Client: The target is a nucleotidyltransferase domain-containing protein from the PVC group of bacteria, possibly just one domain of it. Its sequence is: MDQNINGTIEEIKDRLVPDGIEKLILFGSHAYGTPTEDSDIDLLVVTADQEIPQSFSEKSKVYLRIARRVDDIRRRVPVDLIVHTHPMHEKFLELDSMFSREIRKKGRVIYEKDYASVA

My starting antibody Fv is: VH: QVQLPESGPRLVKPSETLSLTCSVSGESISSSNAFWTWIRQHPGKGLEWIGNIWYSGTTNYSPSLKTRLTISIDTSKNQFYLRLNSATAADTAVYYCARSQVLDEDDDDSGFAMDVWGQGTTVTVSS VL: DIVMTQSPLSLPVTPGEPASISCRSSQSRRSGYSVIEIDWYLQKPGQSPQLLIYLIFNRFSGVPDRFSGSGSGTYFTLKISRVEAEDVGVYYCMQYYRALETFGQGTKVEIK

Modelled complex:
Amino acid sequence: MDQNINGTIEEIKDRLVPDGIEKLILFGSHAYGTPTEDSDIDLLVVTADQEIPQSFSEKSKVYLRIARRVDDIRRRVPVDLIVHTHPMHEKFLELDSMFSREIRKKGRVIYEKDYASVA
Amino acid sequence: QVQLPESGPRLVKPSETLSLTCSVSGESISSSNAFWTWIRQHPGKGLEWIGNIWYSGTTNYSPSLKTRLTISIDTSKNQFYLRLNSATAADTAVYYCARSQVLDEDDDDSGFAMDVWGQGTTVTVSS
Amino acid sequence: DIVMTQSPLSLPVTPGEPASISCRSSQSRRSGYSVIEIDWYLQKPGQSPQLLIYLIFNRFSGVPDRFSGSGSGTYFTLKISRVEAEDVGVYYCMQYYRALETFGQGTKVEIK
Repeated sequence: MDQNINGTIEEIKDRLVPDGIEKLILFGSHAYGTPTEDSDIDLLVVTADQEIPQSFSEKSKVYLRIARRVDDIRRRVPVDLIVHTHPMHEKFLELDSMFSREIRKKGRVIYEKDYASVA
Repeated sequence: QVQLPESGPRLVKPSETLSLTCSVSGESISSSNAFWTWIRQHPGKGLEWIGNIWYSGTTNYSPSLKTRLTISIDTSKNQFYLRLNSATAADTAVYYCARSQVLDEDDDDSGFAMDVWGQGTTVTVSS
Repeated sequence: DIVMTQSPLSLPVTPGEPASISCRSSQSRRSGYSVIEIDWYLQKPGQSPQLLIYLIFNRFSGVPDRFSGSGSGTYFTLKISRVEAEDVGVYYCMQYYRALETFGQGTKVEIK
């Protein structure tokens, strides 16, 4: 991973972790390809929300809560952002789609919440 | 109030460089939470995004114009600039500058939008 | 590259009646797990564009409540509940995508 890209990803992580996210996954060319200067930073964020949004409005609120934390970065650097609540991510992995297999097998976990406090 | 007058030559010859200035008044161009955008509108056509610039000098360019395009900023003059090399008749348009500003920054729905636009300047590329 | 497709391109209206303008994004990659961010602008005759709606739903300061935005997936709508004479002009949707911005072709609203 390029040093400039690593610094940007670290900045994104530092803004999102206080929001209580469960996981941050880098995918695409910066994770397992040969990135160019114009390549996107492709990120999947898993939030701690425990419900699947039931409407476009609810889904939009979840997405925008995360996106606004990094909006200035996203406007300066090409970033592709995908946001899942906890159960959305579980369903995503169960679908066993080409994309879900890509994330599971090749995705680079940048941050994952520590589960040491599980009772 | 924030105003964004565009200025520059109204007639440009083919193969020459199209150069425009956007002068920002009523606020500092170095303000956090804003970036500065060029848009154009061909005669009888819709709006076309050209590119933007952050006060740090970071730029993003329309892919169709990228090879000919330079956007720059001078924070000491409170101005940002458009240069489009190798002009052709297809570059004839009204050129706008705009401020992209964070709206509702205390709300979960905060985000950037082009909330202030210049009055536009017509540039004709002709022999 | 993103293409934003507006419909209709021309919309003659009678004052007092509702109007609806649609915008479809060509963004298809994983859109079910992302929200496409759409703004709406109005360019009145002889004027610069002005912001109406940002982030799909939010009316900009001073925009009358007869304007509303909605969306689903890649399909977005601007509605005017009661068209007034001052609402004539060309309406543009705009999508932010990967640090780039893309306008639709515009919808011309005029009094018939």

Where does it sit?

Consultant: Across the helical stretch from Phe56 to Arg76 and the adjoining loop and strand. Unprefixed residues are the target's; H: and L: mark the antibody's heavy and light chains, each numbered sequentially. Every structure and outcome here is a computed prediction, not an assay result.

Client: The first trial is L:p.Tyr33Phe + L:p.Glu37Asp, in CDR-L1. L:Tyr33 rests against His84; L:Glu37 touches Tyr63 and Leu64 and salt-bridges Arg74, close to the like-charged Asp71.

Consultant: The pair scores far below the start, with no reliable placement on the target. The shorter aspartate may fall short of Arg74, or the tyrosine hydroxyl may matter. The start remains our reference, the best design so far.

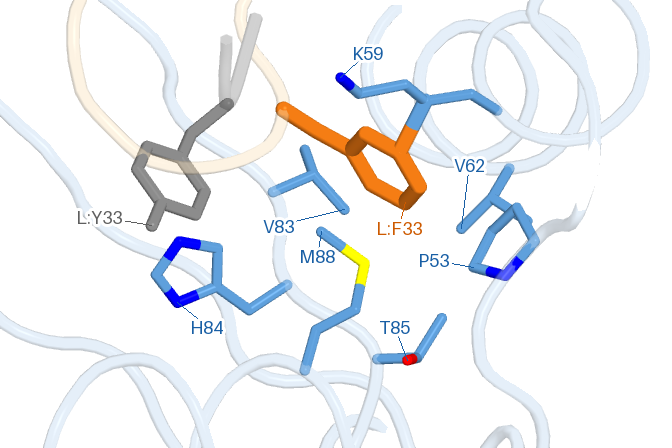
L:p.Tyr33Phe near Lys59, His84 and Met88, with the old side chain gray, the new one orange and target residues blue. Throughout, dashed lines are the polar contacts of just the one model drawn; the discussion ignores those that don't recur across predictions.

Client: What about H:p.Asn52Leu, where the CDR-H2 asparagine only grazes Arg75?

Consultant: It is computed to be unfavorable. Leucine also just grazes Arg75, and H:Ser110 gains a hydrogen bond to Arg68, so the contacts don't explain the decline.

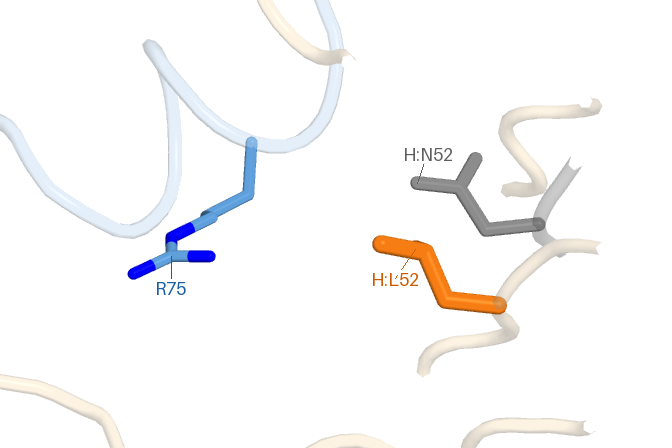
H:p.Asn52Leu beside Arg75.

Client: And L:p.Ile56Met + L:p.Ala99Asp? L:Ile56 in CDR-L2 lies against Phe56, and L:Ala99 in CDR-L3 against Pro78.

Consultant: Together they are predicted to weaken binding greatly, and the model cannot settle on a complex. Either a more flexible chain at Phe56 or a charge at Pro78 could be responsible.

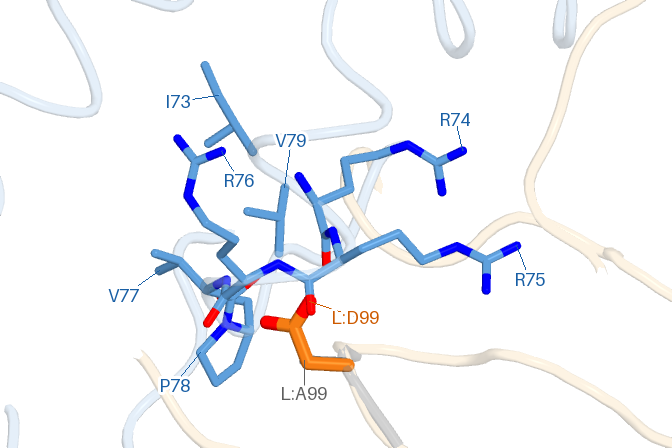
L:p.Ala99Asp near Val77, Pro78 and Val79, overlaid on the earlier design's pose.

Client: Next is L:p.Arg30Met + L:p.Glu37Val. L:Arg30 leans on Phe27, Ile82 and Phe99, while L:Glu37 has its bridge to Arg74.

Consultant: This variant is far less likely to bind, by the model, and its position is uncertain. Valine cannot make that salt bridge, a plausible cost, but the arginine is gone too.

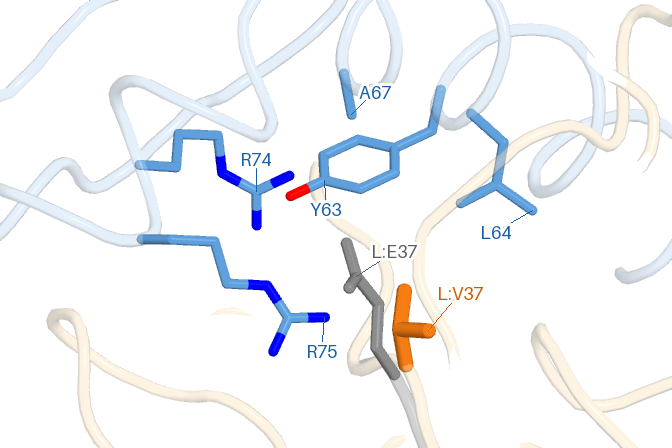
L:p.Glu37Val near Tyr63, Leu64 and Arg74.

Client: How does H:p.Asp108Trp + L:p.Val35His fare? H:Asp108 in CDR-H3 brushes Arg68, and L:Val35 in CDR-L1 sits against Ser60 and Tyr63.

Consultant: The modelled interface deteriorates sharply, leaving no dependable arrangement. A polar ring may fit the valine's place badly, or tryptophan may crowd the heavy-chain loop.

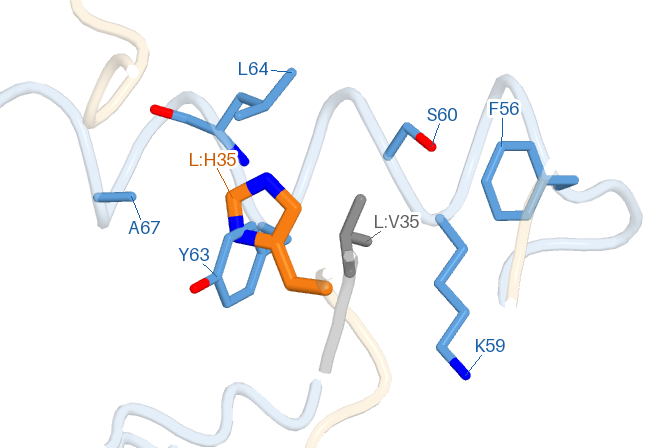
L:p.Val35His near Ser60 and Tyr63, overlaid on the earlier design's pose.

Client: What of L:p.Ala99Asp alone, replacing the methyl group that meets Pro78?

Consultant: It scores far below the reference, again without a trustworthy complex. Covering a charge against proline is probably costly, and this spot seems to suit something small and nonpolar. This mutation could account for the earlier failure with L:p.Ile56Met, whose own effect stays unknown.

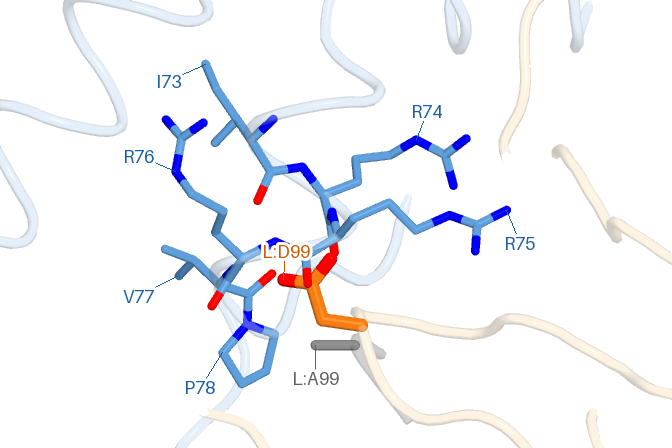
L:p.Ala99Asp near Arg76, Val77 and Pro78, overlaid on the earlier design's pose.

Client: Now H:p.Phe112Tyr + L:p.Ser34Thr. H:Phe112 in CDR-H3 contacts Asp71, Asp72 and Arg75, with backbone hydrogen bonds to Asp71 and Arg75. L:Ser34 hydrogen-bonds to the backbone of Leu81.

Consultant: These are predicted to strengthen binding, and both enter the reference. Tyrosine keeps the ring's contacts, though the backbone bonds drop out here. Threonine trades its predecessor's hydrogen bond for contact with Tyr63 and Ile82. Its extra methyl may help, or the tyrosine hydroxyl may suit its charged surroundings; the trial cannot separate them.

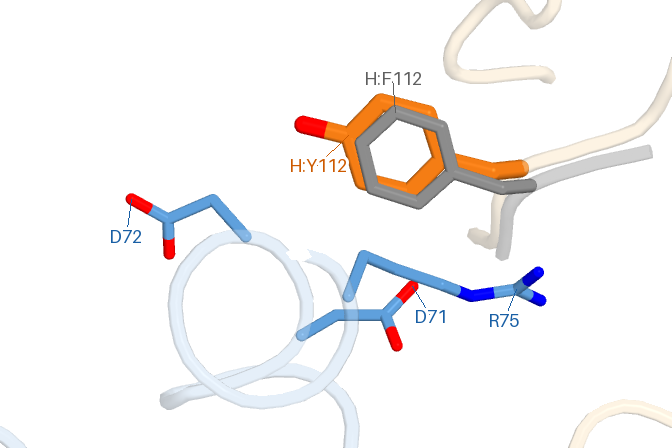
H:p.Phe112Tyr among Asp71, Asp72 and Arg75.

Client: From there, H:p.Ser110Asp + L:p.Val35Pro? H:Ser110 skims Arg68, and L:Val35 now touches Lys59, Ser60 and Tyr63.

Consultant: The combination is computed to be strongly unfavorable, with no convincing fit. Proline could distort CDR-L1, though another acid in the already acidic CDR-H3 might also be at fault.

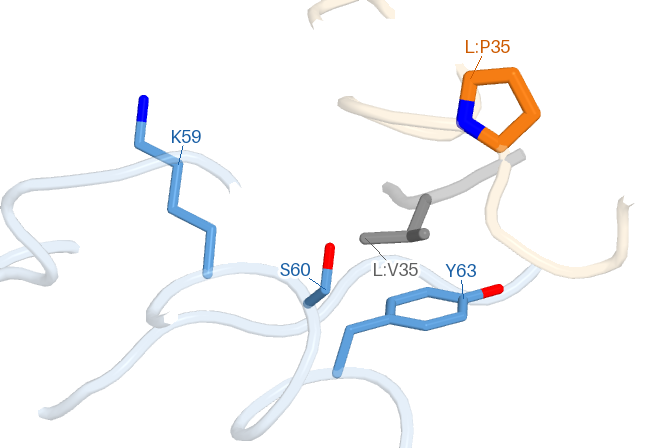
L:p.Val35Pro near Lys59, Ser60 and Tyr63, overlaid on the earlier design's pose.

Client: Then L:p.Val35Ile + L:p.Tyr96Phe, changing the same valine and a CDR-L3 tyrosine that lies along Arg74 and Arg75 and hydrogen-bonds to the Arg74 backbone.

Consultant: The modelled interface improves, making this the reference. Isoleucine keeps the valine's contacts and reaches Phe56. Phenylalanine stays against both arginines without the hydrogen bond, while L:Thr34 loses Ile82. Fuller nonpolar contact along the helix is a likely reason, though neither mutation is tested alone.

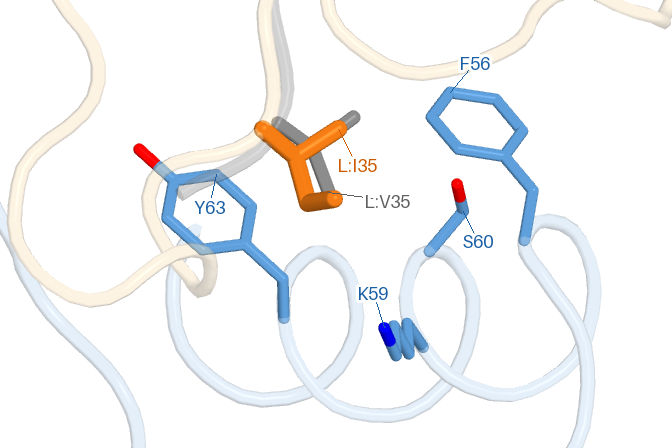
L:p.Val35Ile against Phe56, Lys59, Ser60 and Tyr63.

Client: What happens with L:p.Gly32Gln? In the reference, this CDR-L1 glycine makes no lasting contact with the target.

Consultant: It scores above the reference and takes its place. Glutamine only brushes Lys59 and Leu95, but L:Ser31 gains a hydrogen bond to His84, and L:Glu37 now touches and hydrogen-bonds to Tyr63. Contacts are lost between L:Arg30 and Ile82, L:Glu37 and Leu64, and L:Ala99 and Val77. I infer an indirect benefit, perhaps because replacing flexible glycine repositions the loop.

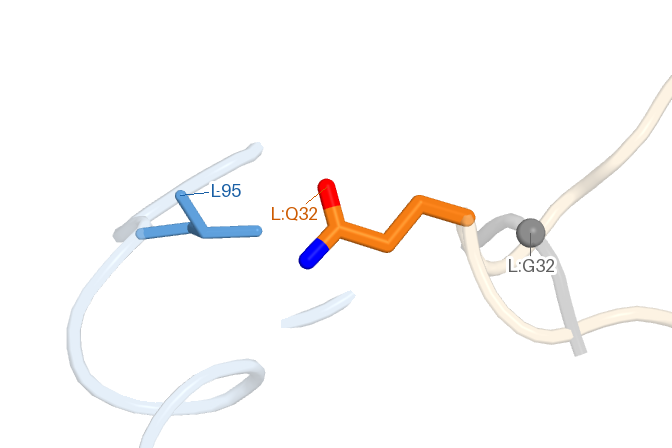
L:p.Gly32Gln near Leu95.

Client: And H:p.Asp108Pro? That aspartate now forms a salt bridge with Arg68.

Consultant: Proline makes the design less likely to bind, by the model. Only a backbone hydrogen bond to Arg68 replaces the bridge, L:Tyr33 loses Lys59, and L:Arg98 loses its salt bridge to Asp42. The charge pair probably helps, though proline's rigidity may also disturb the loop.

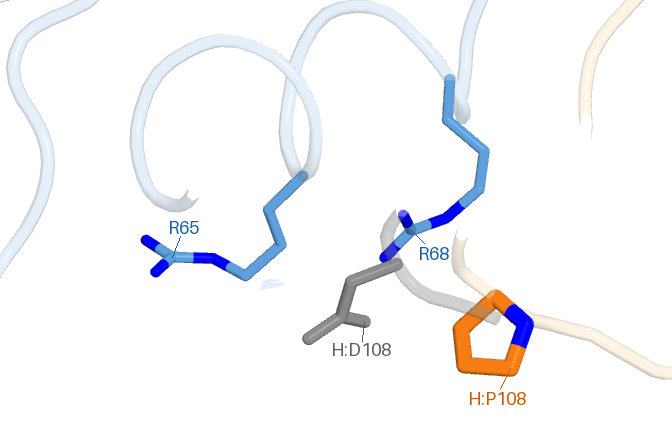
H:p.Asp108Pro near Arg65 and Arg68.

Client: Consider H:p.Trp54Glu + L:p.Ile35Gly. H:Trp54 in CDR-H2 covers Asp72 and Arg76, and L:Ile35 spans Phe56, Lys59, Ser60 and Tyr63.

Consultant: A large weakening of binding is predicted, and no clear complex emerges. Both mutations remove substantial nonpolar surface, and glutamate could be repelled by Asp72, so either might be enough.

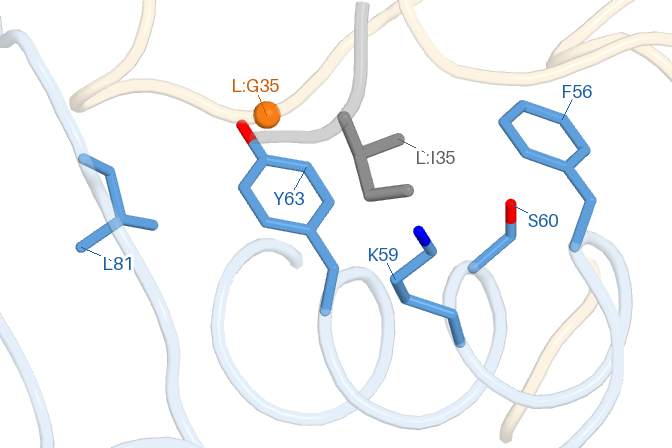
L:p.Ile35Gly near Phe56, Lys59, Ser60 and Tyr63, overlaid on the earlier design's pose.

Client: What about H:p.Gly111Lys, at a CDR-H3 glycine that scarcely reaches Asp71?

Consultant: The modelled interface deteriorates. Lysine ends up close to the positive Arg75, with no salt bridge to Asp71. L:Ser31 loses its bond to His84, L:Glu37 its close fit against Tyr63, and L:Arg98 its bridge to Asp42. Repulsion or added bulk may be shifting the antibody.

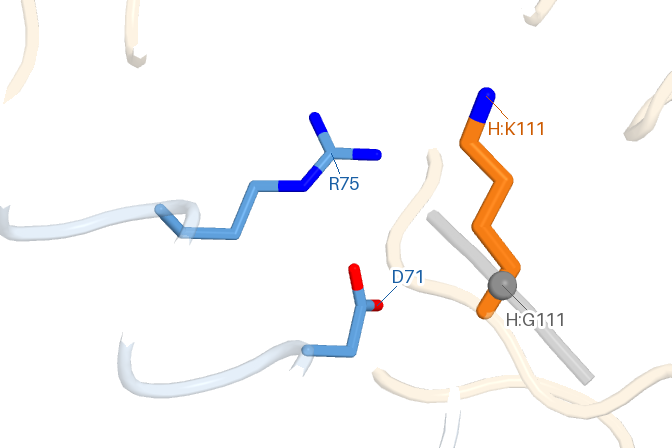
H:p.Gly111Lys near Asp71 and Arg75.

Client: And L:p.Glu101Tyr? The CDR-L3 glutamate salt-bridges Arg75.

Consultant: It scores about level with the reference, which stays. Tyrosine hydrogen-bonds to Arg75, suggesting a neutral polar partner can serve. L:Arg30 and L:Tyr33 gain contact with Ile82, and L:Tyr33 also with Phe92. That may offset the loss of L:Tyr33's contact with Lys59 and of the hydrogen bonds from L:Ser31 to His84 and L:Glu37 to Tyr63.

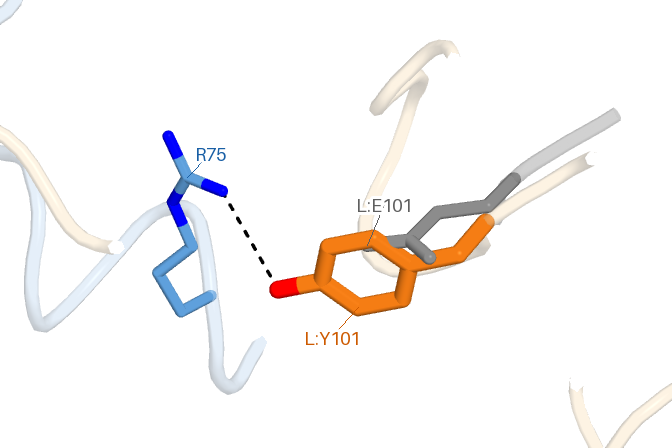
L:p.Glu101Tyr beside Arg75.

Client: Which design is best overall?

Consultant: The one carrying H:p.Phe112Tyr + L:p.Gly32Gln + L:p.Ser34Thr + L:p.Val35Ile + L:p.Tyr96Phe. It scores far above the start, with a confidently modelled interface. Its sequence is: VH: QVQLPESGPRLVKPSETLSLTCSVSGESISSSNAFWTWIRQHPGKGLEWIGNIWYSGTTNYSPSLKTRLTISIDTSKNQFYLRLNSATAADTAVYYCARSQVLDEDDDDSGYAMDVWGQGTTVTVSS VL: DIVMTQSPLSLPVTPGEPASISCRSSQSRRSQYTIIEIDWYLQKPGQSPQLLIYLIFNRFSGVPDRFSGSGSGTYFTLKISRVEAEDVGVYYCMQFYRALETFGQGTKVEIK

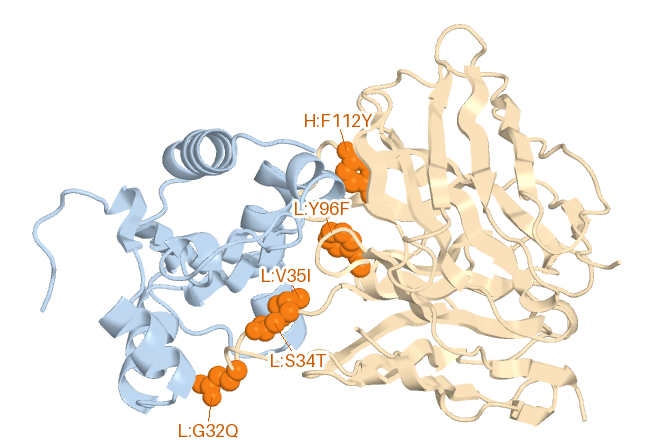
The final complex, target pale blue and binder pale orange, with side chains that differ from the start as orange spheres.

Client: So what does this target want from a binder?

Consultant: The predictions favor aromatic rings along the charged stretch from Asp71 to Arg76, supplied by H:Phe35, H:Trp54, H:Tyr112 and L:Phe96. Around Phe56, Ser60 and Tyr63, they favor nonpolar side chains such as L:Ile35, L:Ile56 and L:Phe57. L:Gln32 does better than glycine, apparently by helping its loop meet His84 and Tyr63.

Complementary charges complete the modelled interface: L:Glu37 with Arg74, H:Asp108 with Arg68, H:Lys66 with Asp38, and L:Arg98 with Asp40, Asp42 and Asp80. Arg75 accepts either glutamate or tyrosine at L:101.

The single mutations argue for keeping L:Ala99 against Pro78 and avoiding aspartate there, as well as lysine at H:111, proline at H:108 and leucine at H:52. Shortening L:Glu37, replacing H:Trp54 with glutamate, or putting histidine, proline or glycine at L:35 also looks risky, though that evidence comes only from paired mutations.